Side-chain preferences of a nanobody directed at a Caldicellulosiruptor receiver protein

A methionine in the last helix of the target, a response regulator receiver protein from Caldicellulosiruptor, offers a long, flexible, nonpolar side chain for a binder to gather around. Beside it lie hydrophobic strand residues and a leucine-rich loop, and together they form the site addressed by the nanobody examined here. All structures and binding outcomes described below come from a structure prediction model, and none has been measured.

Target sequence: MKRIMIVDDSPMIHKLLKKEIEKLGHEVCYCATNGQEAVEKYFELKPDLIFMDVTMPVLEGDAAYNKICEKDKSCKVVFLTAIGDKELLNLSDTSNVVTIIKKPFKGEDIQNAINMAFGGQ

Starting nanobody: EVQLVESGGGVVQPGGSLRLSCAASGFTLRKYLLYWYRQAAGIERELIATINLFGAPYYVDSVKGRFTISRDNSENTMYLQMNSLRAEDTGLYYCARLDIYRLEPGYWGQGTLVTVSS

Computed backbone of the complex, before any changes:
């Protein structure tokens, strides 16, 4: 069982991801709605994996990733992107990026991302 | 300048094997999510395998168990070992690296042709 944080400004995405993550036998330890909240909760809760939306209010996903990654090199992030996202991102490095999932996603996409994060066992 | 160069394609009989190489320059391979795609005539490029920074692979169902993606960080080269080749594996094979500014595959090479025929 792994502890997973979801970061997305959509309650529907929280619900969909939580359902698939829990079905796979993992725990959703927190659902954040913006990047600033994600940074604060990451260091409080220290999840094993983050599913992180790119575009969010307050602090965007690339900025949140950078703040977390600068202080904790062991974090693991799966980015969620939407079709049509055209703005360039500003990631400081890619050492903590597990994979990318495009919205809309399926349960198979979540399972594959978790397998890539924690290895094939 | 970021560049990827594929090699190792050729003509092989069904059931045969080939090893493709993807030589990288301008970046450190192990720092990025990496991809192999293939394109059959008249069809869009399709993803066949990925490997992430931790060395964890992903394969589409059509190649799982037959193909192995790997990398050699000392040679800055990614590989695709293709076994039990079938006629439907014929196509142009491309490697790619994650474009971190767009979060999509990019920096495509010219491709290397694989032909599986009797």
């Amino acid at each position: 069982m792994k502890r997973i944080m979801i970061v997305d400004d959509s309650p529907m995405i929280h619900k969909l991801l939580k359902k698939e993550i829990e079905k796979l036998g993992h725990e959703v330890c927190y659902c954040a709605t913006n990047g600033q909240e994600a940074v604060e909760k990451y260091f409080e809760l220290k999840p094993d994996l983050i599913f992180m939306d790119v575009t969010m209010p307050v602090l965007e996903g690339d900025a949140a990733y950078n703040k977390i990654c600068e202080k904790d090199k062991s974090c693991k992030v799966v980015f969620l992107t939407a079709i049509g996202d055209k703005e360039l991102l500003n990631l400081s490095d890619t050492s903590n990026v597990v994979t990318i999932i495009k919205k809309p996603f399926k349960g198979e996409d979540i399972q594959n991302a978790i397998n890539m994060a924690f290895g094939g066992q | 300048e970021v560049q990827l160069v594929e090699s190792g394609g050729g003509v092989v009989q069904p059931g045969g094997s080939l090893r493709l190489s993807c030589a990288a320059s301008g970046f450190t391979l192990r720092k990025y999510l990496l991809y192999w795609y293939r394109q059959a005539a008249g069809i869009e490029r399709e993803l066949i395998a990925t490997i992430n920074l931790f060395g964890a692979p992903y394969y589409v169902d059509s190649v799982k168990g037959r193909f192995t993606i790997s990398r050699d960080n000392s040679e800055n080269t990614m590989y695709l070992q293709m076994n039990s080749l079938r006629a439907e594996d014929t196509g142009l094979y491309y490697c790619a690296r994650l474009d971190i500014y767009r979060l999509e595959p990019g920096y495509w090479g010219q491709g290397t042709l694989v032909t599986v025929s009797s």

Residues are numbered sequentially along each chain, not by an antibody scheme. In the starting model, the binder's CDR2 surrounds that methionine, target Met116, while CDR3 runs along the target loop from Leu88 to Thr94 and reaches the strand residues Phe79 and Thr81. Each trial makes one edit to the binder and is compared with the reference, the best design up to that point.

Trial 1, p.Leu33Phe in CDR1, scores far below the reference and is not kept. Leu33 only grazes target Val98, Thr99, Ile100 and Met116, yet with phenylalanine in its place the nanobody can no longer be positioned reliably. Light contact need not mean spare room, and the rigid ring probably does not fit here.

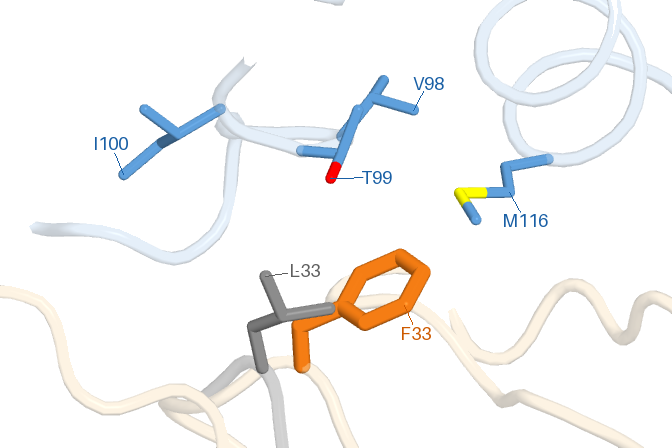
The p.Leu33Phe edit, with the old side chain in gray, the new one in orange, and target Val98, Thr99, Ile100 and Met116 in blue. Dashes in these pictures mark polar contacts in a single prediction; the description keeps to bonds found in a majority of the models.

In trial 2, p.Asn52Tyr in CDR2 is computed to be highly unfavorable, so Asn52 stays. Its amide hydrogen bonds to the backbone of target Val98 and Met116, and it also rests against the methionine. The tyrosine variant yields no dependable model of the complex. A long aromatic side chain presumably cannot reproduce the bonds that a compact amide makes so close to the target's main chain.

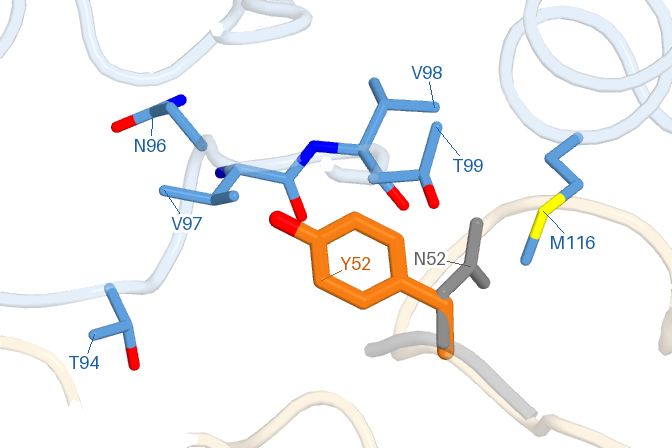
The p.Asn52Tyr variant laid onto the reference pose, with target Thr94, Asn96, Val97, Val98, Thr99 and Met116.

Trial 3 introduces p.Tyr101Arg in CDR3, which is expected to enhance affinity and becomes the reference. Both residues lie against target Leu88 and form a main-chain hydrogen bond with the backbone of target Leu89. Arginine's methylene groups can cover a leucine while its charge remains in solvent, but the unchanged contacts do not explain the gain.

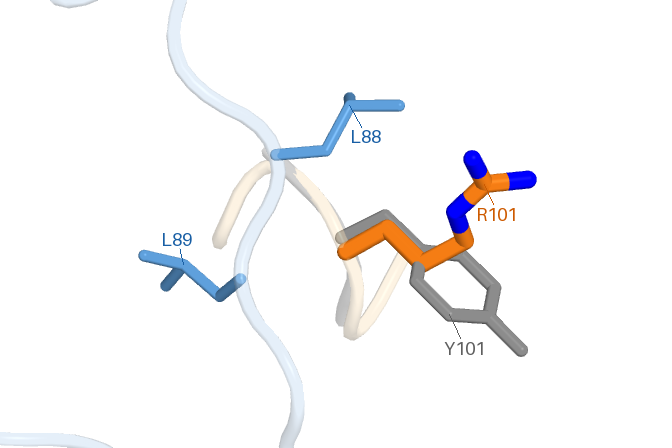
The p.Tyr101Arg edit beside target Leu88 and Leu89.

With the neighboring edit p.Arg102Glu, in trial 4, predicted binding is much weaker, and arginine is retained. Either side chain touches target Leu88. The charge reversal or the shorter aliphatic stem may matter in this design, although no lost contact accounts for the drop.

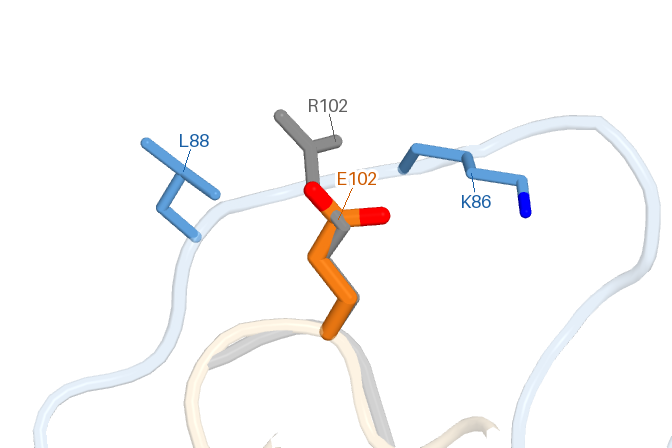
The p.Arg102Glu edit with target Lys86 and Leu88.

Trial 5, p.Ile100Val in CDR3, scores above the reference and replaces it. Valine keeps the contact with target Thr94 while being one carbon smaller. Elsewhere, binder Tyr32, Leu33 and Phe54 gain contacts with target Thr94, Thr99 and Ala117, respectively, and binder Ala56 leaves target Met116. The smaller residue may let the nanobody settle differently, bringing CDR1 closer to the surface.

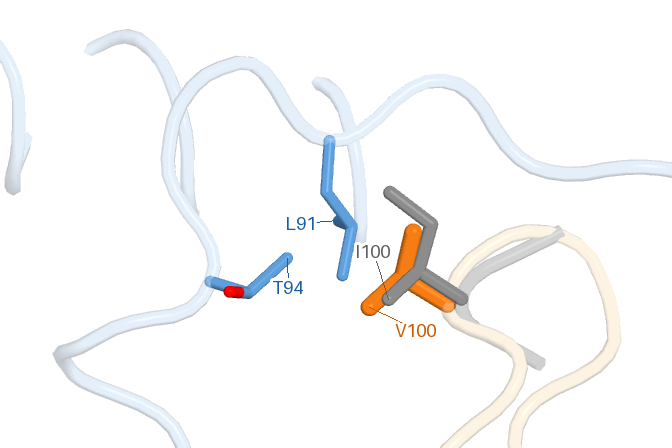
The p.Ile100Val edit with target Leu91 and Thr94.

At the same position, p.Val100Pro is computed to be favorable in trial 6 and is carried forward. Proline still sits against target Thr94, which binder Leu98 now also reaches, and binder Leu103 adds a contact with target Leu91. In exchange, the backbone of binder Lys31 loses its hydrogen bond to target Thr94, and binder Arg101 moves off target Leu88. Because proline restricts backbone rotation, it may hold CDR3 in a shape suited to the target loop.

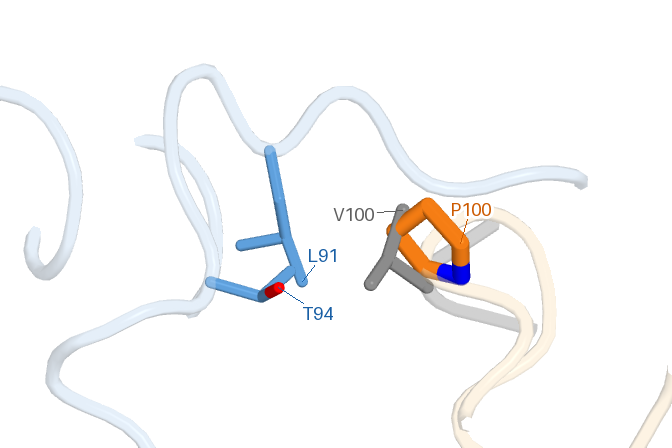
The p.Val100Pro edit beside target Leu91 and Thr94.

Trial 7 makes p.Pro57Thr in CDR2, which is expected to reduce affinity and is set aside. Neither side chain does much directly: proline brushes target Asn115, and threonine brushes target Met116. However, binder Gly55 and Ala56 lose their main-chain hydrogen bonds to target Met116 and Asn115, and binder Phe54 leaves target Ala117, although Ala56 regains its packing against the methionine. Pro57 therefore seems to act by shaping the neighboring backbone.

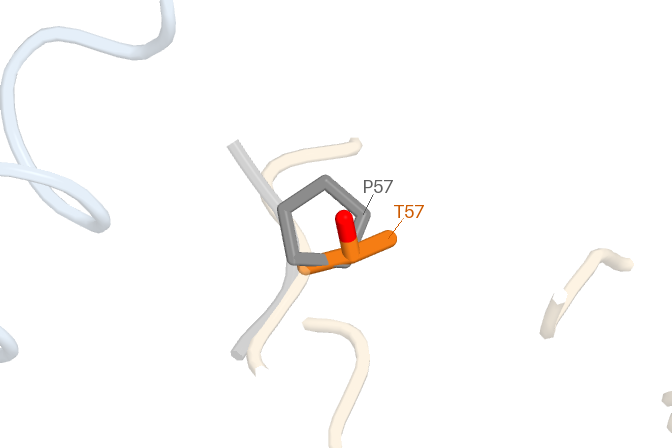
The p.Pro57Thr edit, with no target residue near enough to be drawn.

In trial 8, p.Leu103Phe in CDR3 scores far below the reference, which stands. Leu103 occupies a largely hydrophobic patch formed by target Phe79, Thr81, Leu89, Leu91 and Ile100, whereas the phenylalanine variant has no trustworthy placement on the target. Since both side chains are nonpolar, the likely difference is shape, with a branched side chain fitting better than a flat ring.

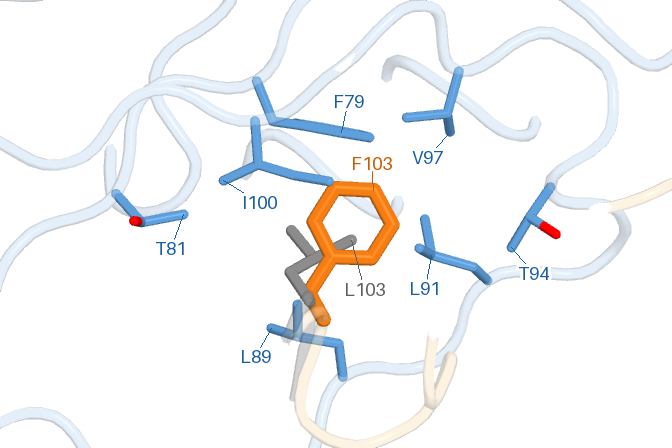
The p.Leu103Phe variant laid onto the reference pose, among target residues including Phe79, Thr81, Leu89, Leu91 and Ile100.

For p.Leu53Pro in CDR2, the edit of trial 9, predicted binding is stronger, and the variant becomes the reference. Proline preserves the contact with target Ser95. The backbone of binder Lys31 now hydrogen bonds to target Thr94 and to the main chain of Ser95, and binder Ala56 returns to target Met116. Binder Thr50 and Gly55 lose their contacts with that methionine, as does binder Phe54 with target Ala117. A stiffer CDR2 may favor an arrangement in which CDR1 pairs better with the target loop.

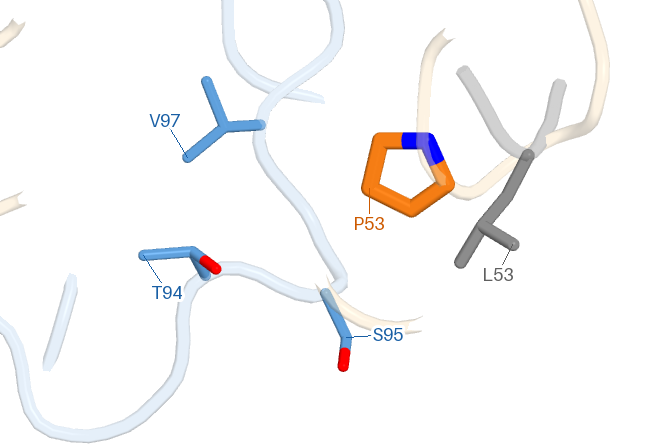
The p.Leu53Pro edit with target Thr94, Ser95 and Val97.

Trial 10, p.Phe54Arg in CDR2, scores about level with the reference and is not adopted. Phenylalanine lies across target Lys76, Asn96 and Val98. Arginine keeps only the lysine contact and places a positive charge near it. These apparent losses have little effect, which suggests that the ring is not essential.

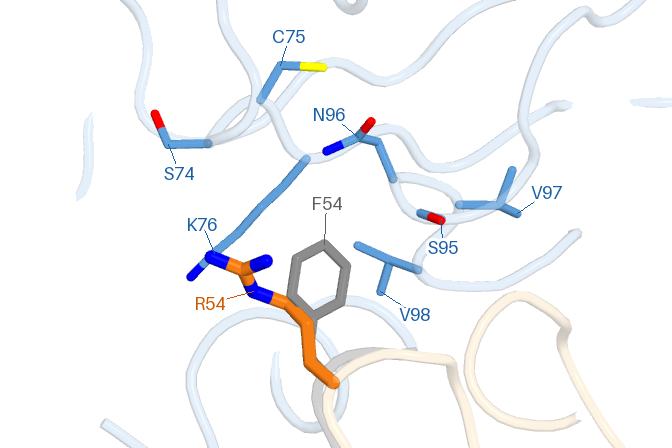
The p.Phe54Arg edit among target residues including Lys76, Asn96 and Val98.

In trial 11, p.Arg101Ile leaves predicted binding essentially unchanged, so Arg101 remains. In the current reference, arginine touches target Leu88 and bonds through its backbone to that of target Leu89. Isoleucine does the same, though binder Pro100 loses contact with target Thr94. Positive charge thus appears unnecessary here and is unlikely to be the whole reason that arginine outscores tyrosine.

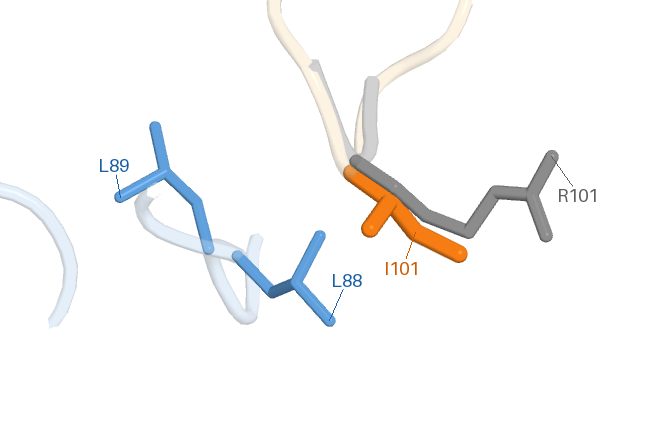
The p.Arg101Ile edit beside target Leu88 and Leu89.

The edit of trial 12, p.Leu103Trp, is computed to be unfavorable and is dropped. Tryptophan keeps leucine's contacts with target Phe79, Thr81, Leu89 and Ile100 and extends to target Val54. Meanwhile, binder Leu98 loses target Thr94 and binder Arg102 loses target Leu88, as though the indole were accommodated at the expense of the rest of CDR3. Tryptophan costs less than the smaller phenylalanine does on its earlier reference, so volume alone does not explain the preference for leucine.

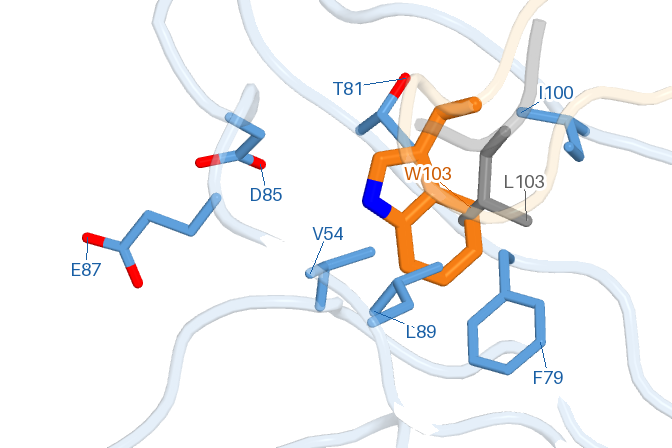
The p.Leu103Trp edit among target residues including Val54, Phe79, Thr81, Leu89 and Ile100.

Trial 13 tests p.Ala56Lys in CDR2, which is computed to be roughly neutral and is not kept. Lysine maintains alanine's contact with target Met116 and adds a hydrogen bond to the backbone of target Gly119. A bond between a flexible side chain and the end of the target chain may barely repay the loss of mobility and hydration.

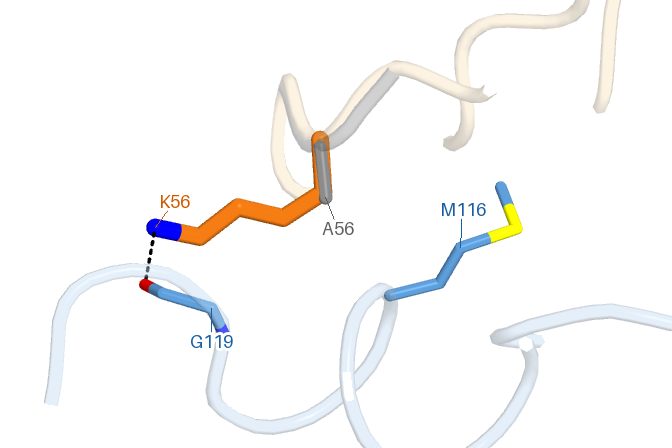
The p.Ala56Lys edit with target Met116 and Gly119.

In trial 14, p.Leu98His in CDR3 is expected to reduce affinity sharply, and leucine stays. Leu98 spans target Thr94 and Ile100, but histidine touches only the isoleucine, and binder Arg101 also loses its packing against target Leu88. The polar imidazole is probably a poor partner for this mostly nonpolar surface.

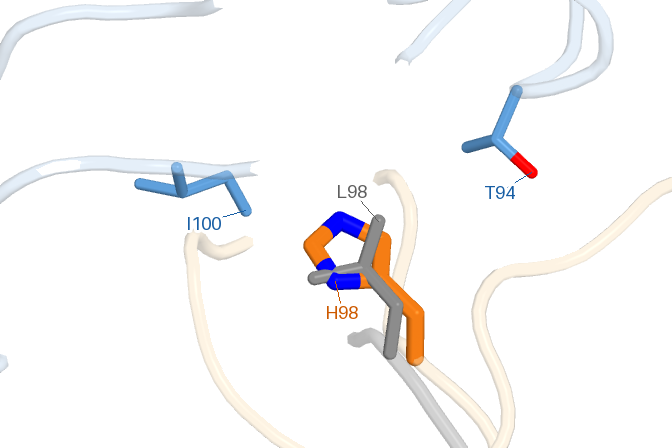
The p.Leu98His edit with target Thr94 and Ile100.

Trial 15, p.Leu98Phe, scores about the same as the reference, which is retained. Phenylalanine touches target Thr94 and Ile100 and also reaches target Leu91 and Val97, without a net gain. Set beside histidine, it suggests that this position tolerates a ring provided the ring is hydrophobic.

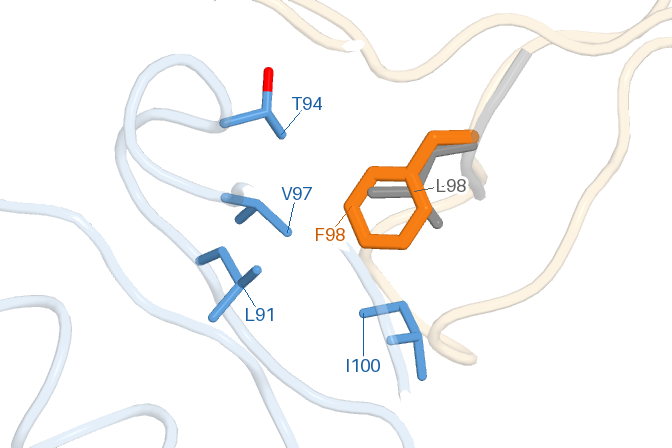
The p.Leu98Phe edit with target Leu91, Thr94, Val97 and Ile100.

Trial 16 applies p.Arg102Glu to the current reference, and predicted binding is about equal, so arginine is kept. Both residues again touch target Leu88, but binder Glu104 now gains a salt bridge with target Lys102. That bridge may offset a cost, or the prolines acquired at binder positions 53 and 100 may make the interface more tolerant than in trial 4. The effect of an edit evidently depends on the design that receives it.

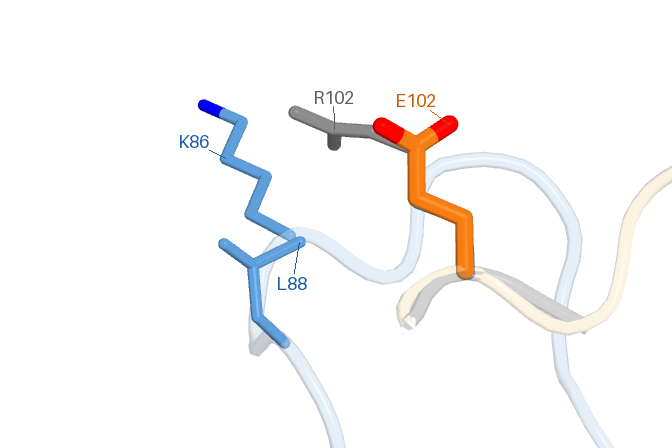
The p.Arg102Glu edit in trial 16, with target Lys86 and Leu88.

The best design overall is that of trial 9. It differs from the starting nanobody by p.Leu53Pro, p.Ile100Pro and p.Tyr101Arg, scores far above it, and has a confidently predicted interface.

Final nanobody: EVQLVESGGGVVQPGGSLRLSCAASGFTLRKYLLYWYRQAAGIERELIATINPFGAPYYVDSVKGRFTISRDNSENTMYLQMNSLRAEDTGLYYCARLDPRRLEPGYWGQGTLVTVSS

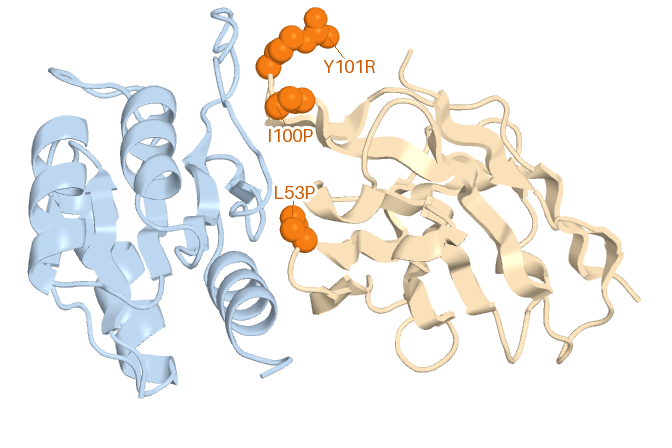
The whole final complex, with the target in pale blue, the binder in pale orange and the side chains that differ from the start as orange spheres.

Against this target, the predictions favor a hydrophobic CDR3 combined with backbone recognition. Binder position 103 is best served by leucine against target Phe79, Thr81, Leu89 and Ile100, and position 98 by leucine or phenylalanine against target Thr94 and Ile100. Binder Asn52 supplies the compact amide that bonds to the main chain of target Val98 and Met116. Proline is favored at binder positions 53, 57 and 100, probably for the loop shapes it supports, and position 101 accepts arginine or isoleucine over target Leu88 while its backbone pairs with target Leu89. Binder positions 54 and 56 tolerate the basic residues tried, without benefit. The predictions argue against phenylalanine at binder position 33, tyrosine at 52, histidine at 98 and either aromatic tried at 103, and they allow glutamate at 102 only in the later, proline-rich design.